# A nanobody against an archaeal response regulator

The starting design is a nanobody that sits against a helical face of its target, a two-component system response regulator from unclassified Candidatus Altiarchaeales.

Target sequence, possibly a single domain: MVKILVIDDSLFERKAVLDILQNNGYRDVIEASEGNEGILKCGVENPDIVLLDLRMPGTDGLYVLDRIMEINPETKIIITSIIRDKKTIDDCIKRGACKYISKPISEKKLISAINDLLEGNI

Starting nanobody: QVQLVESGGGLVQPGGRLRLSCAASGFTFRFLIDQWYRQSPGTERELVAAIIVDDGFADYGDSVKGRFTISRDNAKTTVYLEMNSLKPEDTATYYCSAPVNSKRYWGRGTQVTVSS

Modelled complex:
Amino acid sequence: MVKILVIDDSLFERKAVLDILQNNGYRDVIEASEGNEGILKCGVENPDIVLLDLRMPGTDGLYVLDRIMEINPETKIIITSIIRDKKTIDDCIKRGACKYISKPISEKKLISAINDLLEGNI
Amino acid sequence: QVQLVESGGGLVQPGGRLRLSCAASGFTFRFLIDQWYRQSPGTERELVAAIIVDDGFADYGDSVKGRFTISRDNAKTTVYLEMNSLKPEDTATYYCSAPVNSKRYWGRGTQVTVSS
């Protein structure tokens, strides 16, 4: 069963993503409400896919990305963010992110990204 | 090569305290997260505590919150588990562990026995 970690400080955003995932058959989903919690859960739970909110108050999302990649470079990371500029997107990919999804997160975008990662299309 | 060596286990009465140590040796990379696990015979290994090396952010299993404290001495590359108010249910073999680069390293374990 695919294990997915959702790291986002917004309860509303996390629950919206959880609903999308559950409606599409992803049942092994764990949550983190801040960056350090997310890093610890990566080390403890070893998730297959991480959805990482780039902008969380008090947390550098790029730092979290780097730490997750150091724990397990095989982790598939999807960045979610309101930021749309190419330089930021390219930097995330350079650091090891597999996908970048601009908010608001649509069901179609999210599930397509996950399917691509599970089929090795990245 | 990376080695994790636990020490400080022993026999203690209920309500007692112990301090476990885990000395890490290895020289080509740094650990990001240090963890303590425990296992009693016939059970699955369970997380006791975890700490992020860089900033000391720590979390604990529910059954030990408020009683156990994880800490790290970065100068000695040693992680500690301070165990207070010990209960018979804390009887287990305690292991330190660290995940790095898709691998998980384990110590050999140290026995903690809490008994009257």

Numbering runs sequentially along each chain rather than by an antibody scheme, and residues belong to the binder unless marked as the target's. All structures and outcomes reflect a computational model's picture of the interface, and none is a laboratory measurement.

I33 in CDR1 and A50, I52, F57 and D59 in CDR2 surround target L40. Q35 and R104 hydrogen-bond to the backbone of target G43, while CDR3 pairs with the backbone of target E70 and I71. R30 forms a salt bridge with target E70, and framework L47 rests on target V44.

## The helical face and its rim

Q: How does I33Y+F57L compare with the starting design, the first incumbent?

A: It ranks far lower. I33 originally covers target I39, L40 and I71, and F57 lies over target N36, E37 and L40. The variant cannot be placed reliably, so its contacts are unknown and neither mutation can be singled out.

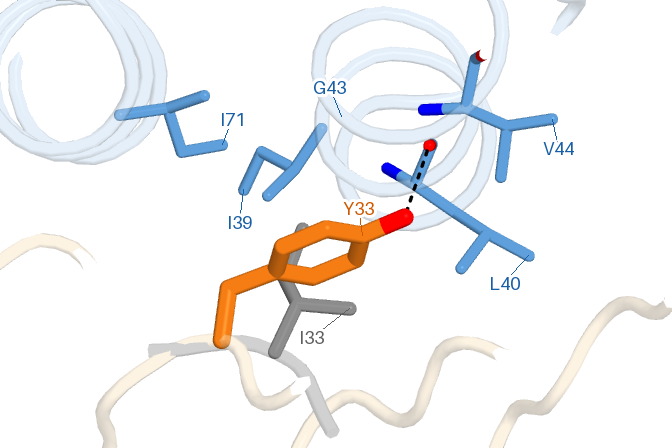
I33Y beside target I39, L40 and I71, with the old side chain gray, the new one orange and target residues blue. In every panel, a dashed line is a polar contact in that particular model; the text counts only contacts that most of the models share.

Q: What does L32D do in CDR1?

A: Predicted affinity is much lower. L32 rests against target E70, whereas the variant has no dependable binding geometry. Placing a carboxylate beside that glutamate probably causes repulsion.

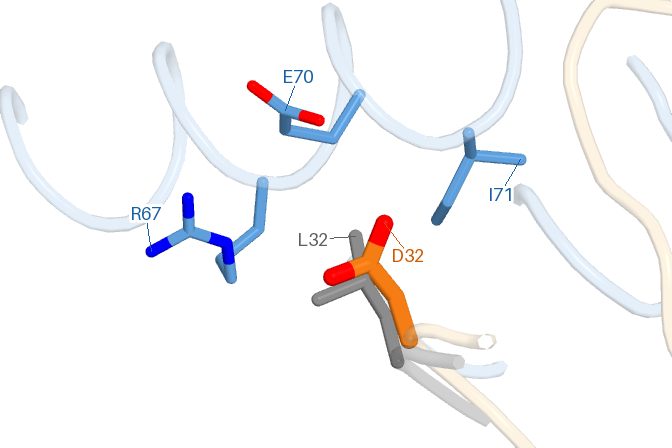
L32D with target R67, E70 and I71.

Q: How does S102G fare in CDR3?

A: It outperforms the starting design in silico and becomes the incumbent. Glycine gives up serine's hydrogen bond to target N72 but keeps the backbone bond to target I71. The contacts alone do not explain the gain, though glycine's flexibility may ease the backbone pairing.

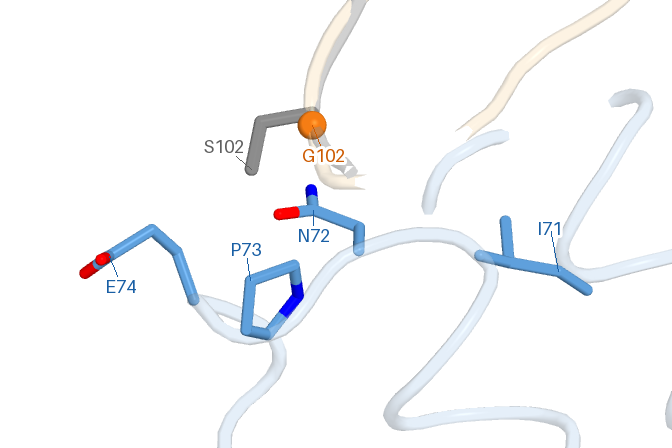
S102G with target I71, N72, P73 and E74.

## Around target L40 and G43

Q: Where does I52L+D59P, in CDR2, rank?

A: Lower than the incumbent. L52 meets target N36, I39 and L40 as isoleucine does, and P59 keeps aspartate's contact with target L40, but Q35 loses touch with target V44. Proline may distort the strand, although this trial does not separate the mutations.

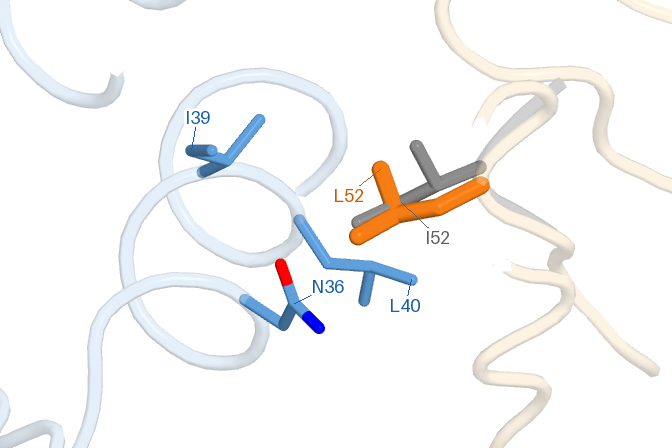
I52L with target N36, I39 and L40.

Q: What follows from F57M+R104E?

A: The variant is expected to be a much weaker binder. M57 still covers target N36, E37 and L40, but E104 gives up arginine's bond to target G43 and finds no stable partner. L32 and I33 also lose target I71, and Q35 loses target V44. A flexible methionine may support the interface less well than a flat ring, though either mutation could contribute.

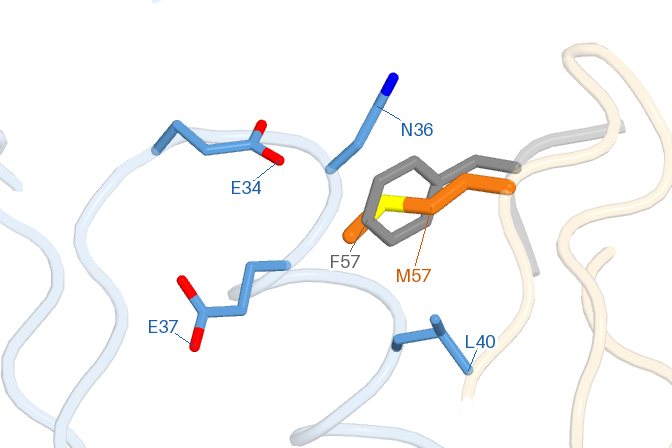
F57M with target E34, N36, E37 and L40.

Q: How does F57N+G102Y compare?

A: It underperforms badly in silico. No reliable complex emerges to show what becomes of F57's packing or G102's bond to target I71. Asparagine offers target L40 little nonpolar surface, and tyrosine may crowd the CDR3 turn, so either could be responsible.

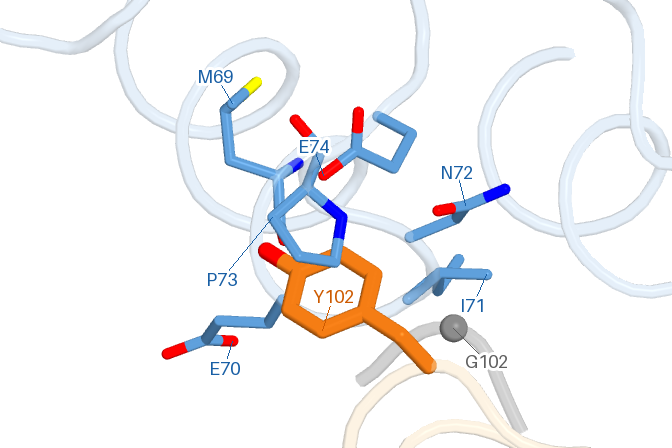
G102Y, overlaid on the earlier design's pose, near target E70, I71, N72 and P73.

Q: What is the effect of I33L?

A: Predicted affinity is lower. Leucine keeps target L40 but trades target I39 and I71 for G43, and Q35 comes away from target V44. Since the side chains are isomers, isoleucine's branching close to the backbone probably fits this site better.

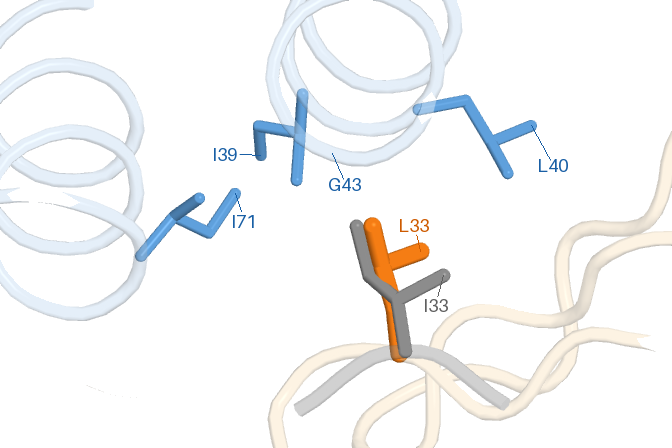
I33L with target I39, L40, G43 and I71.

Q: Where does Q35R+D55E stand?

A: It ranks far lower. In the incumbent, Q35 bonds to target G43 and touches target V44, while D55 bonds to target N36. The variant's placement is too uncertain to read. Both replacements are longer and may overshoot these partners.

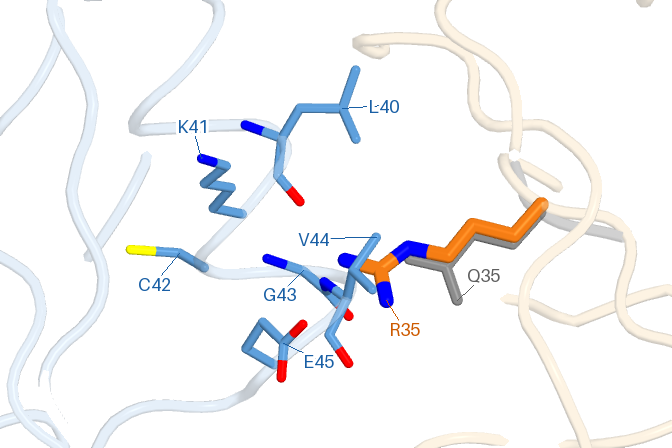
Q35R, overlaid on the earlier design's pose, near target L40, G43 and V44.

## The CDR2 edge and CDR3

Q: What happens with F57Y+R104E?

A: It ranks higher, and both mutations join S102G in the incumbent. Y57 keeps the ring's packing on target N36, E37 and L40 and adds a hydrogen bond to target E34. E104 again lacks arginine's bond to target G43, while Q35 loses target V44 and P99 loses target I71. This variant differs from F57M+R104E only at position 57, so tyrosine is clearly favored over methionine. The effect of R104E alone is unknown.

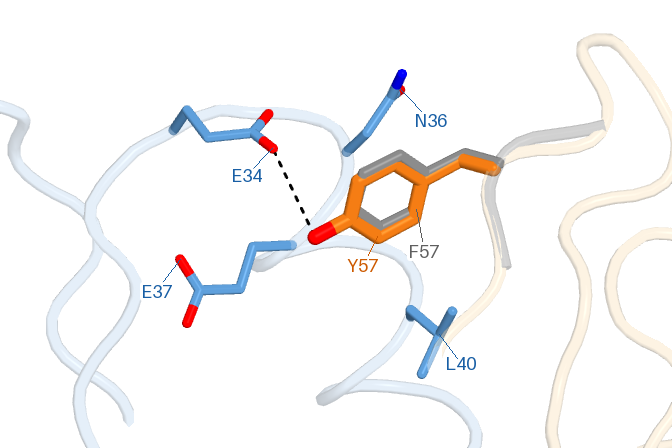
F57Y with target E34, N36, E37 and L40.

Q: How does D54G fare in CDR2?

A: It is expected to be a weaker binder. The incumbent's D54 hydrogen-bonds to target Y63, whereas glycine makes no lasting contact. L32 gains target R67 and P99 regains target I71, apparently without making up for that bond or for a looser loop.

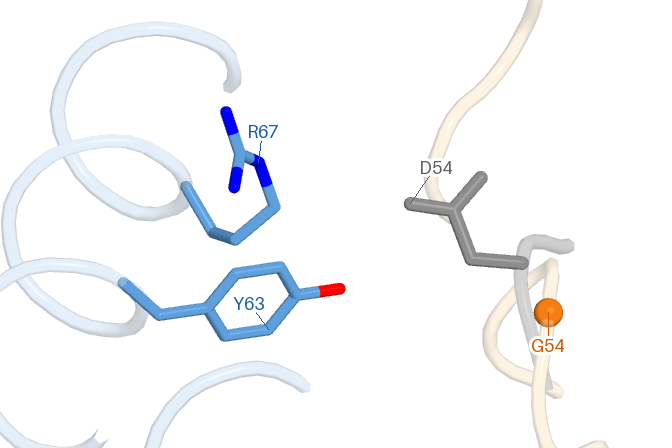
D54G with target Y63 and R67.

Q: What does P99T+N101I do in CDR3?

A: Predicted affinity is far lower. P99 sits on target G43, and N101 pairs with the backbone of target E70 and I71 while touching target P73. Their replacements only graze the target. Q35 regains target V44, but Q35 and D54 lose their hydrogen bonds and D59 leaves target L40. The branched residues may reshape the loop and shift the whole binder.

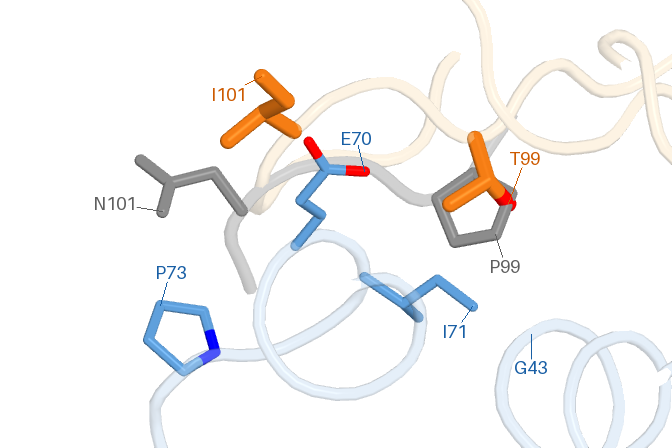
P99T+N101I with target G43, E70, I71 and P73.

Q: How does I33Y+P99M compare?

A: It ranks far below the incumbent. I33's contacts with target I39, L40 and I71, and P99's with target G43, give way to an unresolved arrangement. Added bulk at these closely packed positions is a plausible cause.

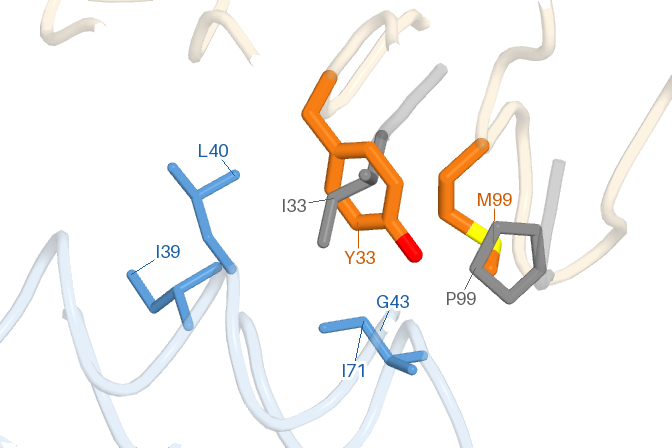
I33Y+P99M with target I39, L40, G43 and I71.

## The flanks near target E70 and N36

Q: What is the effect of L32Y?

A: Predicted affinity is about unchanged, and the incumbent stays. Tyrosine abandons leucine's contacts with target E70 and I71, while neighboring F31 settles against target I39, R67 and E70. R30 is no longer near the like charge of target R67, but D54 loses target Y63 and D59 loses target L40. These changes may roughly cancel.

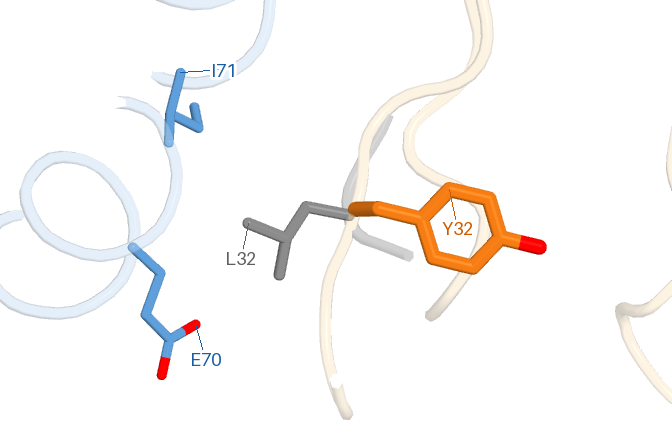
L32Y with target E70 and I71.

Q: Where does D55P+Y57D rank?

A: Far lower. P55 touches target N36 without aspartate's hydrogen bond, and D57 replaces the ring's packing and hydrogen bond with a negative charge near target E34. A50 and D59 lose target L40 and D54 loses target Y63, although L32 gains target R67 and P99 gains target I71. Repulsion and poorer cover of target L40 are likely contributors.

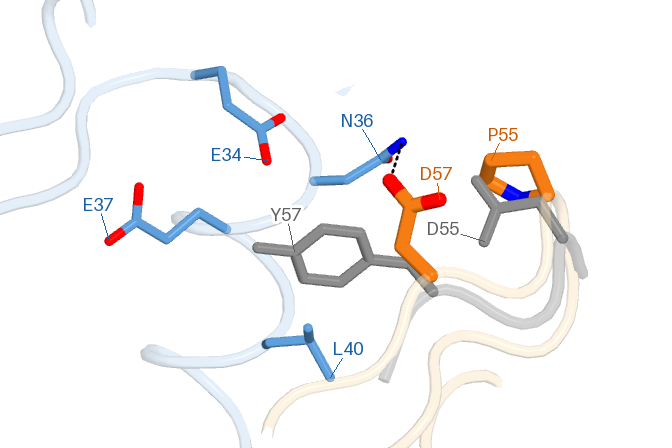
D55P+Y57D with target E34, N36, E37 and L40.

Q: How does L32D fare on the current incumbent?

A: It again underperforms by a wide margin in silico. D32 forms a salt bridge with target R67, and P99 regains target I71. However, leucine's packing on target E70 and I71 is gone, and the new carboxylate lies near that glutamate. The salt bridge appears too small a return.

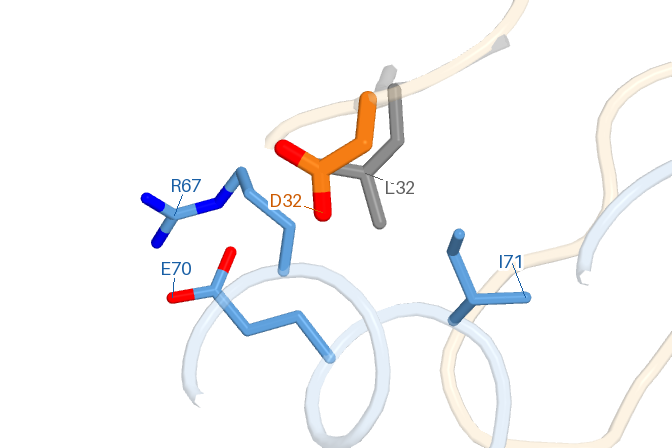
L32D with target R67, E70 and I71.

## The hydrophobic center and its borders

Q: What follows from I33Y+I51L?

A: A much weaker binder is expected. I33 lies on target I39, L40 and I71, whereas I51 only brushes target L40, and the variant finds no convincing placement. Every variant containing I33Y behaves this way, suggesting that tyrosine is too large here, though it is never tried alone.

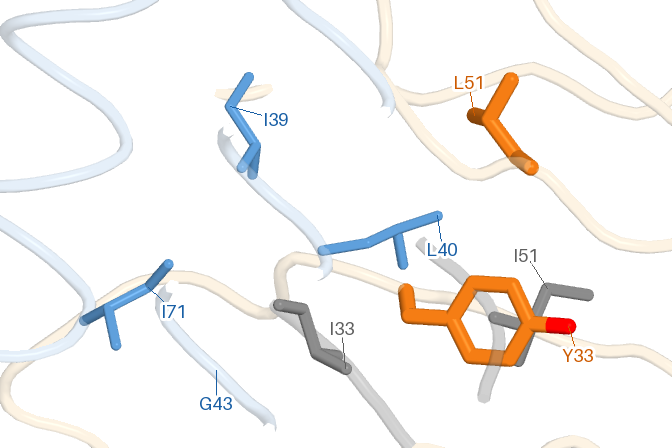
I33Y+I51L with target I39, L40, G43 and I71.

Q: What does N101H do?

A: It ranks about level with the incumbent and is not carried forward. Histidine keeps the backbone bonds to target E70 and I71 and leans on target E70 instead of P73, while Q35 regains target V44. The swap is probably tolerated because those bonds use only backbone atoms.

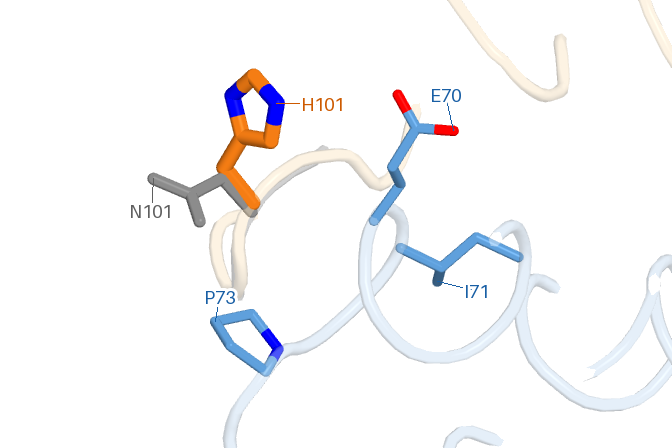
N101H with target E70, I71 and P73.

Q: How does I52L+D55T compare?

A: Predicted affinity is higher, making it the new incumbent. L52 retains target N36, I39 and L40, and T55 keeps the hydrogen bond to target N36 while adding packing there. P99 regains target I71, and N101 loses target P73. Threonine's combined polar and nonpolar character may help, though neither mutation is isolated. The result also points to D59P as the likelier liability in I52L+D59P.

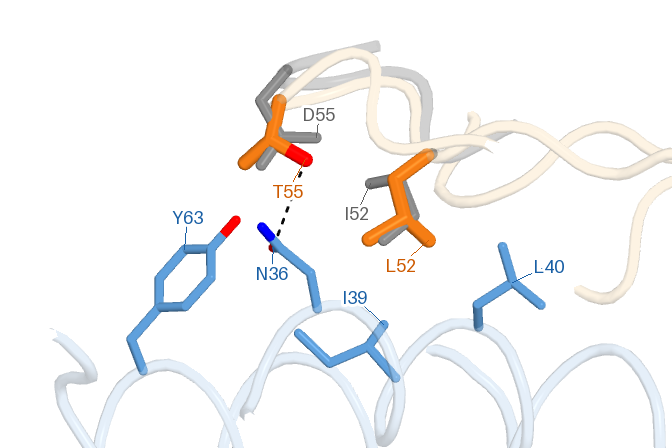
I52L+D55T with target N36, I39, L40 and Y63.

## The whole interface

The best design overall carries I52L+D55T+F57Y+S102G+R104E. It ranks far higher than the start, and its interface is predicted with confidence.

Final sequence: QVQLVESGGGLVQPGGRLRLSCAASGFTFRFLIDQWYRQSPGTERELVAAILVDTGYADYGDSVKGRFTISRDNAKTTVYLEMNSLKPEDTATYYCSAPVNGKEYWGRGTQVTVSS

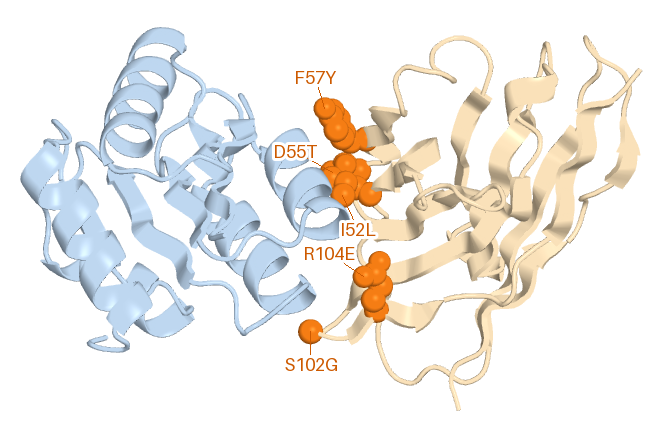
The final complex, with the target pale blue, the binder pale orange and side chains that differ from the start as orange spheres.

The predictions favor a snug nonpolar cover over target L40 and its neighbors, with isoleucine at binder position 33, leucine or isoleucine at 52 and an aromatic ring at 57. Shape may matter more than any single contact: in the final complex, Y57 no longer bonds to target E34, and I33 touches target L40 and G43 just as the lower-ranked leucine does.

Around that center, they favor hydrogen bonds from Q35 to target G43, D54 to target Y63 and T55 to target N36, with R30's salt bridge to target E70 retained. The preferred CDR3 keeps P99 and pairs its backbone with target E70 and I71, using asparagine or histidine at 101 and glycine at 102.

The predictions disfavor aspartate at 32, beside target E70, and glycine at 54. With less certainty, because the mutations come in pairs, they also argue against a bulky ring at 33, a nonaromatic residue at 57, proline at 59 and replacing Q35 or P99.